# Fitting a nanobody to the edge of an oxidoreductase sheet

An exposed beta strand poses a mixed chemical problem. Its backbone and polar side chains can hydrogen bond with water, so a binder that covers them must offer something in exchange. Here the strand is flanked by prolines, alanines and tryptophans, and the same binder has to fit those largely nonpolar surfaces too.

The target is an oxidoreductase FAD/NAD(P)-binding domain-containing protein from Microbacteriaceae: MQLIAGGSGVVPLLAMARARAVADSAAPFRLLCSTRSPDDAMYADEISRLPPAAFTVSWVYTRQPPPGWPRTAGRVTDAELAQLCWPPAERPAVFVCGPTSFVEAVADALVRIGHEPARIRTERFGGSS

The starting binder is a nanobody: QVQLVESGGGLVQTGGSLRLSCAASGRTFFLQVVGWFRQAPGKEREFVSSILLVTDGTFYANSVKGRFTISRDNAKNTVYLQMNSLKAEDTAVYYCAARNSDYPPFDKEEYYDYWGQGTQVTVSS

Here is the predicted structure of the unmutated complex.
């Protein structure tokens, strides 16, 4: 399963991760979190404690990356999605949650990479982006 | 799971060089960070260097900056530690470690989930 969060979009996806963490399942999860900076990272401590045998976690930063971070701040790129997410050949169920602009950009990028549109679920949060 | 195997340790004179390798096998697709730690006899294990596997970001302990270089081979699931200008205080068992999250910090051993068995580096006069 592939979870992709923009800002506060992490909240509903973390509920799914918590359910997986206590489930009697071997299903591997990948979580990609987009945030403005480490100081804005919601639930980072809990996310860092997710079972490592079941979860892989990646962070991208849109405004202020951590000191020494090798990439310029910005939206997640197609290259980053391809490198950090399950490849399309694995046919993952994909959940994308966040501001409308984030969800639309990520969903379009995933289809460009080769993910099946029918396997991509989106949840948009209004107000802030 | 993931297995990490260090190699390249040995005996070297002060001022010499060694290159350590950390070969990863198993479910390596999940790895985000590889780090090197070292433990001298009678001391606590300490951070040496780490590399972010997607972005190639690198981090160094102050005691090794400018002398040690961490790198990786994209094709081989292998991380290297090039150690130049070696000193007696570099004598230690060197451990490769890996983790599935790229959330900082990268210099704390408690955040690393997988560990190698270690390789001995001895620097003599």
């Amino acid at each position: 399963m592939q979870l992709i969060a923009g800002g506060s979009g992490v909240v509903p996806l973390l509920a799914m991760a918590r359910a997986r963490a206590v489930a009697d399942s071997a299903a591997p999860f990948r979580l990609l979190c987009s945030t403005r900076s480490p100081d804005d990272a919601m639930y980072a401590d809990e996310i860092s404690r997710l079972p490592p045998a079941a979860f892989t976690v990646s962070w991208v930063y849109t405004r202020q990356p951590p000191p020494g971070w090798p990439r310029t701040a910005g939206r997640v790129t197609d290259a980053e999605l391809a490198q950090l997410c399950w490849p399309p050949a694995e046919r993952p169920a994909v959940f994308v949650c966040g501001p409308t602009s984030f969800v639309e950009a990520v969903a379009d990028a995933l289809v460009r990479i080769g993910h099946e549109p029918a396997r991509i679920r989106t949840e948009r949060f209004g107000g802030s982006s | 799971q993931v297995q990490l195997v260090e190699s390249g340790g040995g005996l070297v004179q002060t001022g010499g060089s060694l290159r350590l390798s950390c070969a990863a096998s198993g479910r390596t697709f999940f790895l985000q960070v590889v780090g090197w730690f070292r433990q001298a006899p009678g001391k606590e294990r300490e951070f040496v260097s780490s590399i972010l596997l997607v972005t190639d970001g690198t981090f160094y302990a102050n005691s090794v900056k400018g002398r040690f270089t961490i790198s990786r081979d994209n094709a081989k699931n292998t991380v290297y530690l090039q150690m130049n200008s070696l000193k007696a205080e570099d004598t230690a068992v060197y451990y490769c470690a890996a983790r599935n999250s790229d959330y900082p910090p990268f210099d704390k051993e408690e955040y690393y989930d997988y560990w190698g068995q270690g390789t001995q580096v001895t620097v003599s006069s």

Residues are numbered sequentially along each chain, without an antibody numbering scheme. All structures and outcomes here are model predictions, not experimental measurements. Each mutant is made from and compared with the working design, the best sequence up to that point.

## CDR3 beside the strand

The first mutant changes Asp113 to Asn in the binder's CDR3 loop, where the aspartate rests against target Pro52. It ranks about level with the starting design, which stays in place. Asparagine makes the same contact, suggesting that the negative charge contributes little.

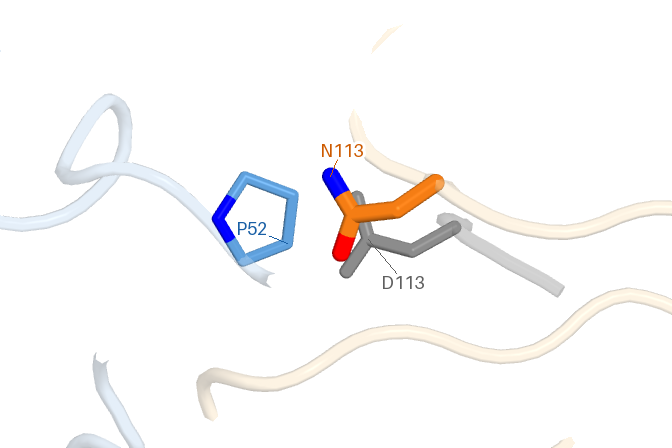
Asp113 to Asn beside target Pro52, with the old side chain in gray, the new one in orange and the target in blue. The close-ups each come from a single predicted structure, whose polar contacts are dashed; only those that persist from model to model count as bonds in the text.

Binder Ser101, which only grazes target Val57 and Trp59, is changed to Asn. The mutant scores below the working design and is dropped. No reliable bound arrangement emerges, so contacts cannot explain the result, though a larger side chain may be hard to fit here.

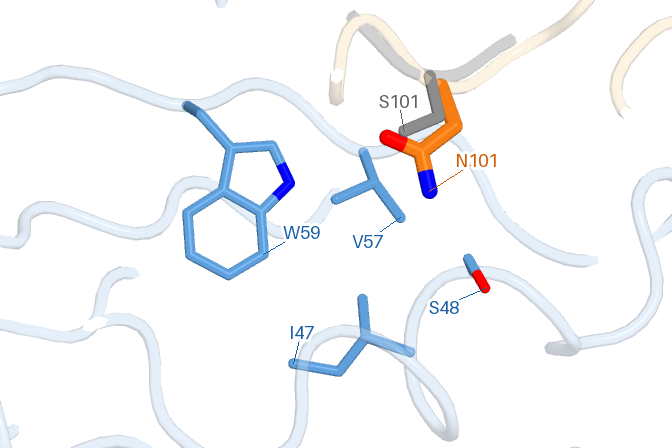
Ser101 to Asn, with target Ile47, Ser48, Val57 and Trp59.

## CDR2 and the target's Pro70 loop

In the binder's CDR2, Thr55 lies against target Pro70 and Arg71. Changing Thr55 to Phe gives a mutant that ranks better and becomes the working design. The ring keeps those neighbors and also reaches target Trp69 and Leu84, probably covering nonpolar surface that threonine is too small to span. Elsewhere, binder Arg27 gains a hydrogen bond to the backbone of target Ala53.

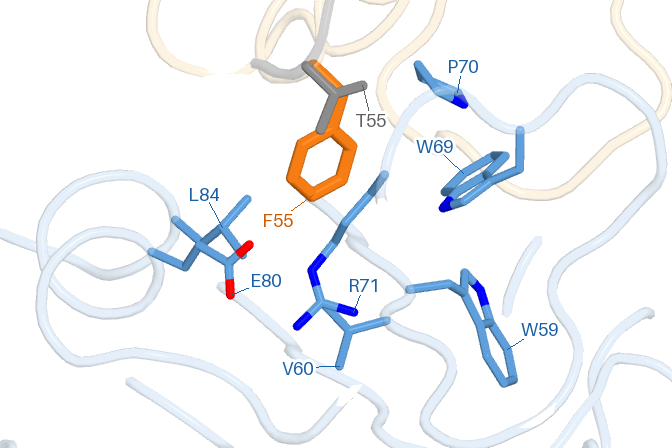
Thr55 to Phe among target residues including Trp69, Pro70, Arg71 and Leu84.

## CDR3 from target Pro52 to Trp59

Asp113 to His puts a ring where the binder's aspartate meets target Pro52. The ranking hardly moves, and the substitution is not kept. Histidine still touches the proline, while the bond from binder Arg27 to target Ala53 disappears at no evident cost.

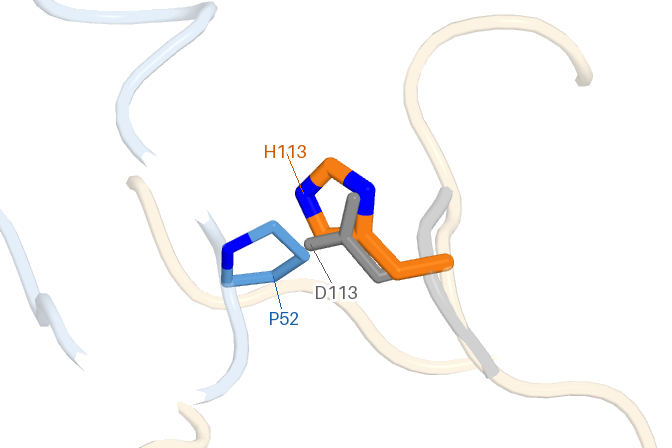
Asp113 to His next to target Pro52.

Binder Tyr103 sits against target Ala44 and Trp59, between a helix and the strand. With Tyr103 to Ile, the design scores far below the working design, so tyrosine stays. The mutant cannot be placed on the target with confidence. One possibility is that a branched aliphatic group is a poor substitute for a flat ring.

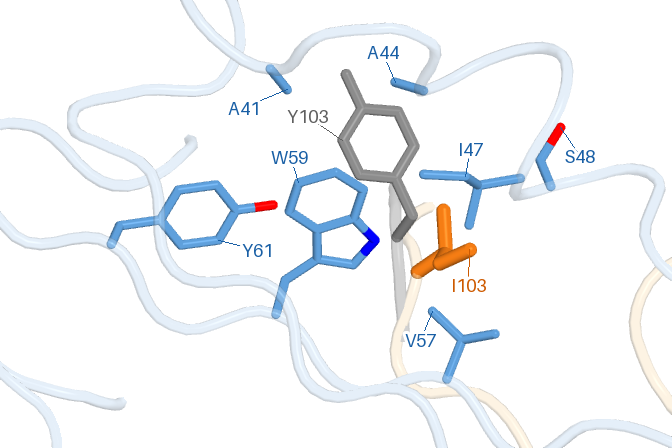
Tyr103 to Ile, with target residues including Ala41, Ala44, Trp59 and Tyr61.

Asp102 to Glu lengthens the neighboring binder residue by one methylene. The aspartate pairs backbone to backbone with target Val57, touches Ser58 and Trp69, and hydrogen bonds to the backbone of Trp59. This mutant ranks far worse and is discarded, with no dependable picture of its complex. Since the charge is unchanged, the likely problem is reach: a longer side chain would misplace the carboxylate.

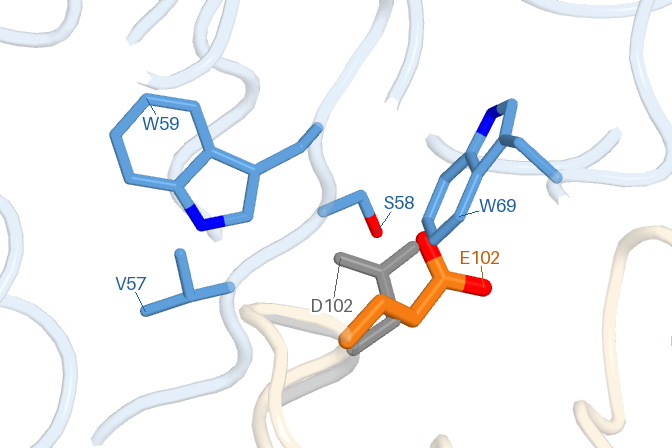
Asp102 to Glu, with target Val57, Ser58, Trp59 and Trp69.

Back at the contact with target Pro52, binder Asp113 to Pro removes the charge and restricts the backbone. The result is roughly a tie, and aspartate is retained. The new proline touches Pro52, as binder Tyr114 now does too. With such different residues accepted, position 113 seems to ask little of its side chain.

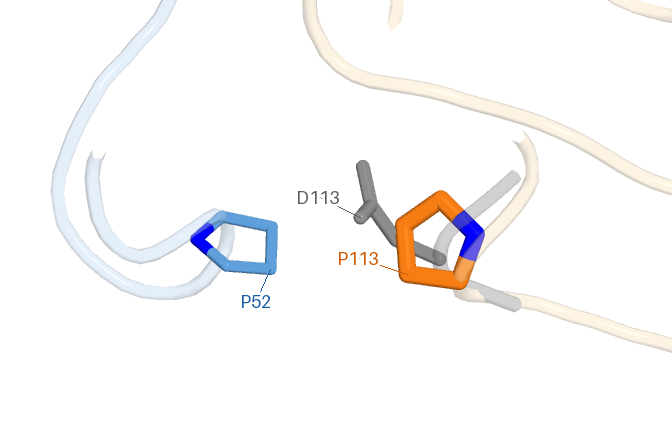
Asp113 to Pro alongside target Pro52.

Binder Asp102 to His places an imidazole on the residue that bonds to the backbone of target Val57 and Trp59 and lies against Ser58 and Trp69. It scores far below the working design and is set aside. The predicted complex is too uncertain to read. Taken with glutamate, this suggests a need for aspartate's particular combination of short reach and hydrogen bond acceptors.

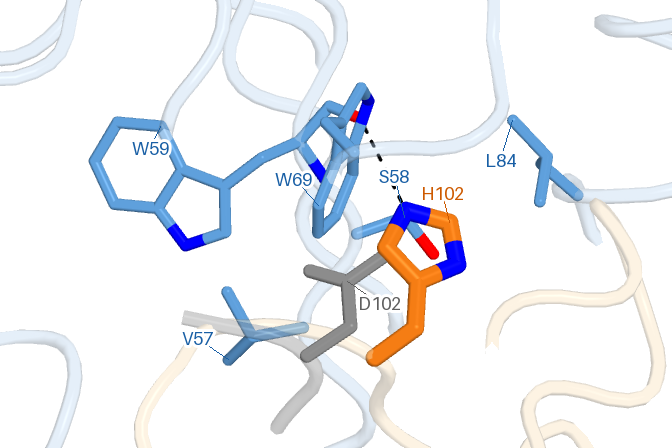
Asp102 to His, with target Val57, Ser58, Trp59, Trp69 and Leu84.

Tyr103 to Leu replaces the binder's ring against target Ala44 and Trp59 with a side chain that branches farther out than isoleucine. The mutant ranks far worse and is not kept. It also lacks a trustworthy placement. Moving the branch point does not help, so hydrophobicity alone appears insufficient.

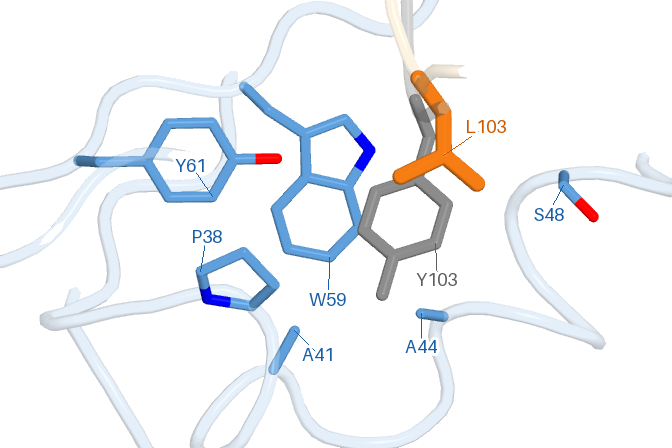
Tyr103 to Leu, with target residues including Pro38, Ala41, Ala44 and Trp59.

Tyr103 to Phe removes just the hydroxyl from that same contact with target Ala44 and Trp59. This mutant scores above the working design and replaces it, carrying binder Phe55 along. Phenylalanine holds the old contacts and adds target Pro38 and Ala41, plausibly because the ring settles into this nonpolar patch more easily without a polar tip. Farther away, binder Gln1 meets target Ala53, and binder Gln32 trades packing against target Thr56 for a hydrogen bond to it, while also touching Val57.

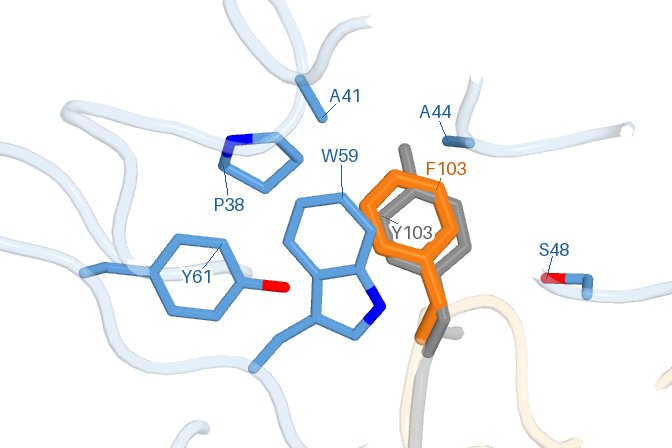
Tyr103 to Phe, with target residues including Pro38, Ala41, Ala44 and Trp59.

## CDR1 near target Arg30

In CDR1, binder Phe29 leans on target Trp86 and hydrogen bonds through its backbone to target Arg30. The substitution Phe29 to Ser ranks better and joins the working design. Serine itself only brushes Arg30, but binder Phe30 now lies against that arginine, and the contact between binder Gln1 and target Ala53 is lost. The benefit may be indirect, with the smaller residue letting the loop present its neighboring ring more favorably.

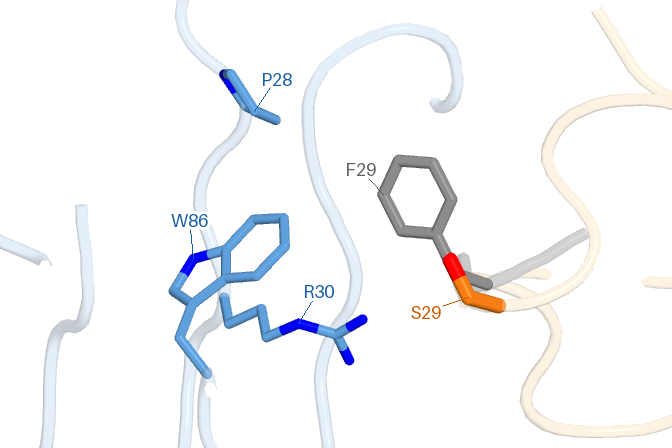
Phe29 to Ser, with target Pro28, Arg30 and Trp86.

## The strand and its helical flank

Binder Tyr114, at the end of CDR3, touches target Pro52. Enlarging it with Tyr114 to Trp yields a mutant that scores below the working design, so tyrosine remains. Tryptophan still meets the proline, but binder Ser101 loses the hydrogen bond and packing it has by now formed with target Ser48. The bulkier ring may shift the rest of the loop.

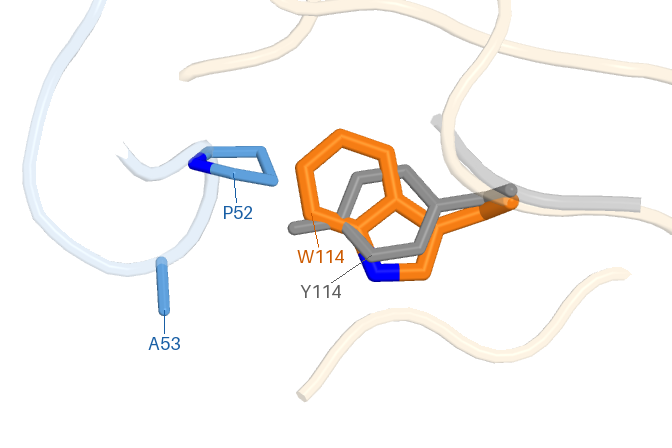
Tyr114 to Trp beside target Pro52 and Ala53.

Gln32 to Tyr alters a CDR1 residue that hydrogen bonds to target Thr56 and Ser58 and rests on Val57. The design ranks far worse, and glutamine stays. Tyrosine lies along the same stretch and keeps the bond to Thr56, but loses the one to Ser58. Binder Phe30 also gives up its contacts with target Arg30 and Phe55 and its backbone hydrogen bond to target Thr56. The ring probably takes up enough room to displace that part of CDR1.

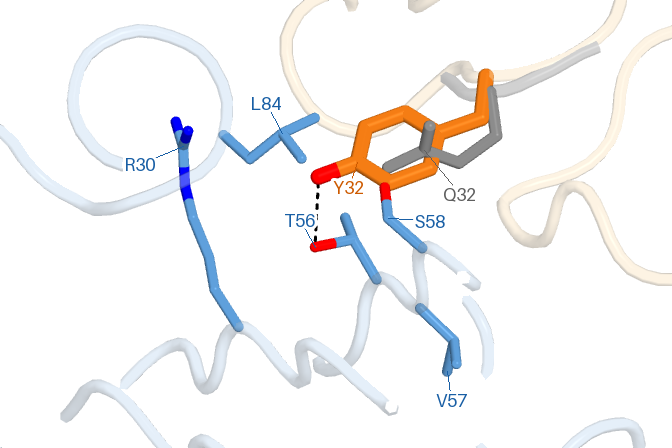
Gln32 to Tyr, with target Arg30, Thr56, Val57, Ser58 and Leu84.

On the helix side, binder Tyr111 hydrogen bonds to target Asp45, and Tyr111 to Arg brings a positive charge near that acid. The mutant scores about the same as the working design and is not adopted. Arginine makes only glancing contact with target Asp45 and Ser48. Opposite charges do not guarantee a salt bridge, and the tyrosine's hydrogen bond appears dispensable.

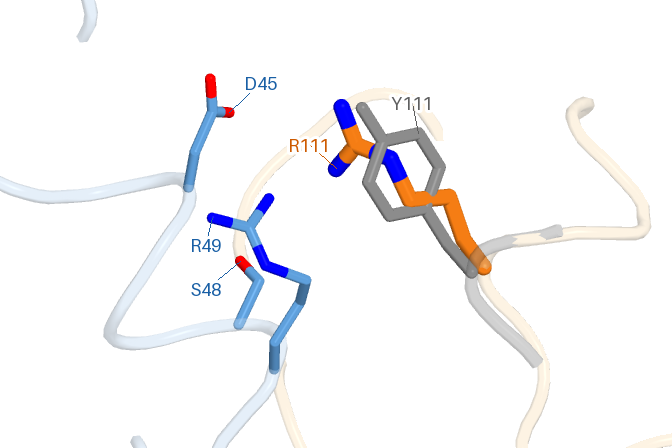
Tyr111 to Arg, with target Asp45, Ser48 and Arg49.

Phe103 to Ile revisits the binder position that now contacts target Pro38, Ala41, Ala44 and Trp59. It scores far below the working design, which keeps its phenylalanine. Isoleucine reaches only Ala44 and Trp59. Binder Ser101 loses its hold on target Ser48, although binder Pro104 gains a contact with target Trp69. All the variants at 103 are consistent with a site that prefers a broad aromatic face.

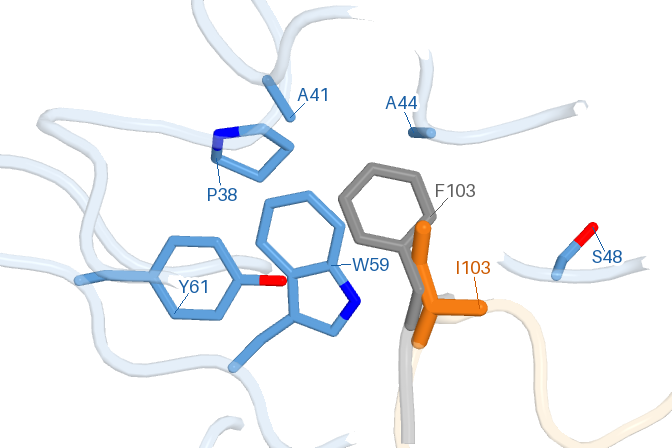
Phe103 to Ile, with target residues including Pro38, Ala41, Ala44, Ser48 and Trp59.

Binder Gln32 to Leu puts a hydrocarbon in place of the side chain that bonds to target Thr56 and Ser58 and touches Val57. This mutant ranks worse and is dropped. Leucine lies against Val57 and Ser58 without the hydrogen bonds, while binder Pro104 picks up target Pro38. Leaving the target's hydroxyls without their partner likely explains the decline, and leucine may cost less than tyrosine because it leaves binder Phe30 undisturbed.

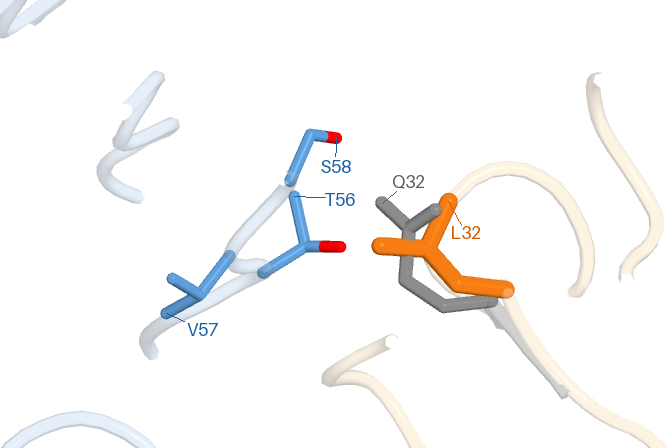
Gln32 to Leu over target Thr56, Val57 and Ser58.

Tyr114 to Phe takes the hydroxyl off the binder ring that meets target Pro52. The ranking is essentially unchanged, and the working design stands. The ring keeps its contact, though binder Asn100 no longer packs against that proline. Set beside the tryptophan mutant, this suggests that ring size matters more here than the hydroxyl.

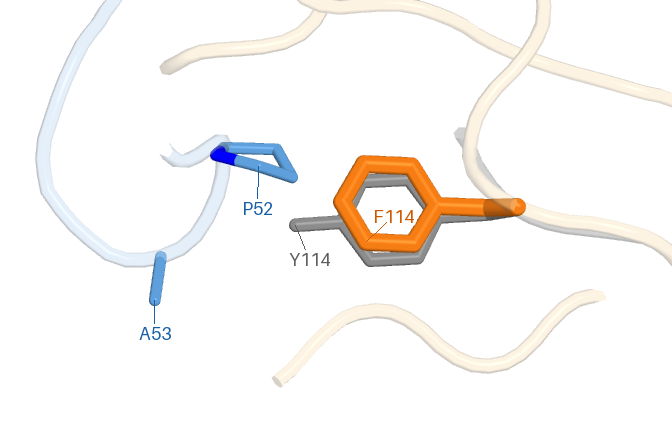
Tyr114 to Phe beside target Pro52 and Ala53.

## The whole interface

The best design combines Thr55 to Phe, Tyr103 to Phe and Phe29 to Ser. It ranks far better than the starting nanobody, and its interface is predicted with confidence.

Its sequence is: QVQLVESGGGLVQTGGSLRLSCAASGRTSFLQVVGWFRQAPGKEREFVSSILLVFDGTFYANSVKGRFTISRDNAKNTVYLQMNSLKAEDTAVYYCAARNSDFPPFDKEEYYDYWGQGTQVTVSS

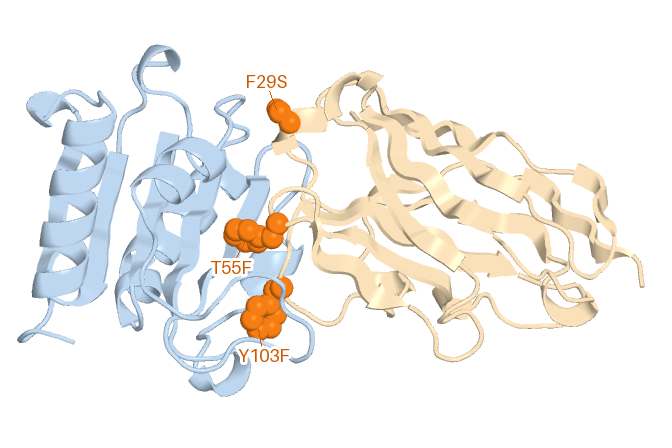
The final complex, with the target in pale blue, the binder in pale orange and the side chains that differ from the start as orange spheres.

The predictions favor a closely fitted polar center along the target's strand. Binder Asn100 and Asp102 pair with the backbone of target Val57, Asp102 also bonds to the backbone of target Trp59, and binder Gln32 partners target Thr56 and Ser58. Aspartate at 102, glutamine at 32 and a small serine at 101 outrank every replacement tried. The case for Asn100 rests on its contacts alone.

On either side, the predictions favor aromatic rings: binder Phe103 against target Pro38, Ala41, Ala44 and Trp59, and binder Phe55 against target Trp69, Pro70, Arg71 and Leu84. In CDR1 they prefer serine to phenylalanine at 29, next to a broadly engaged Phe30. Binder positions 111 and 113 tolerate the substitutions tried without gaining from them, and 114 accepts tyrosine or phenylalanine. The changes to avoid in the binder are branched aliphatic residues at 103, larger side chains at 101 or 102, tyrosine or leucine at 32, and tryptophan at 114.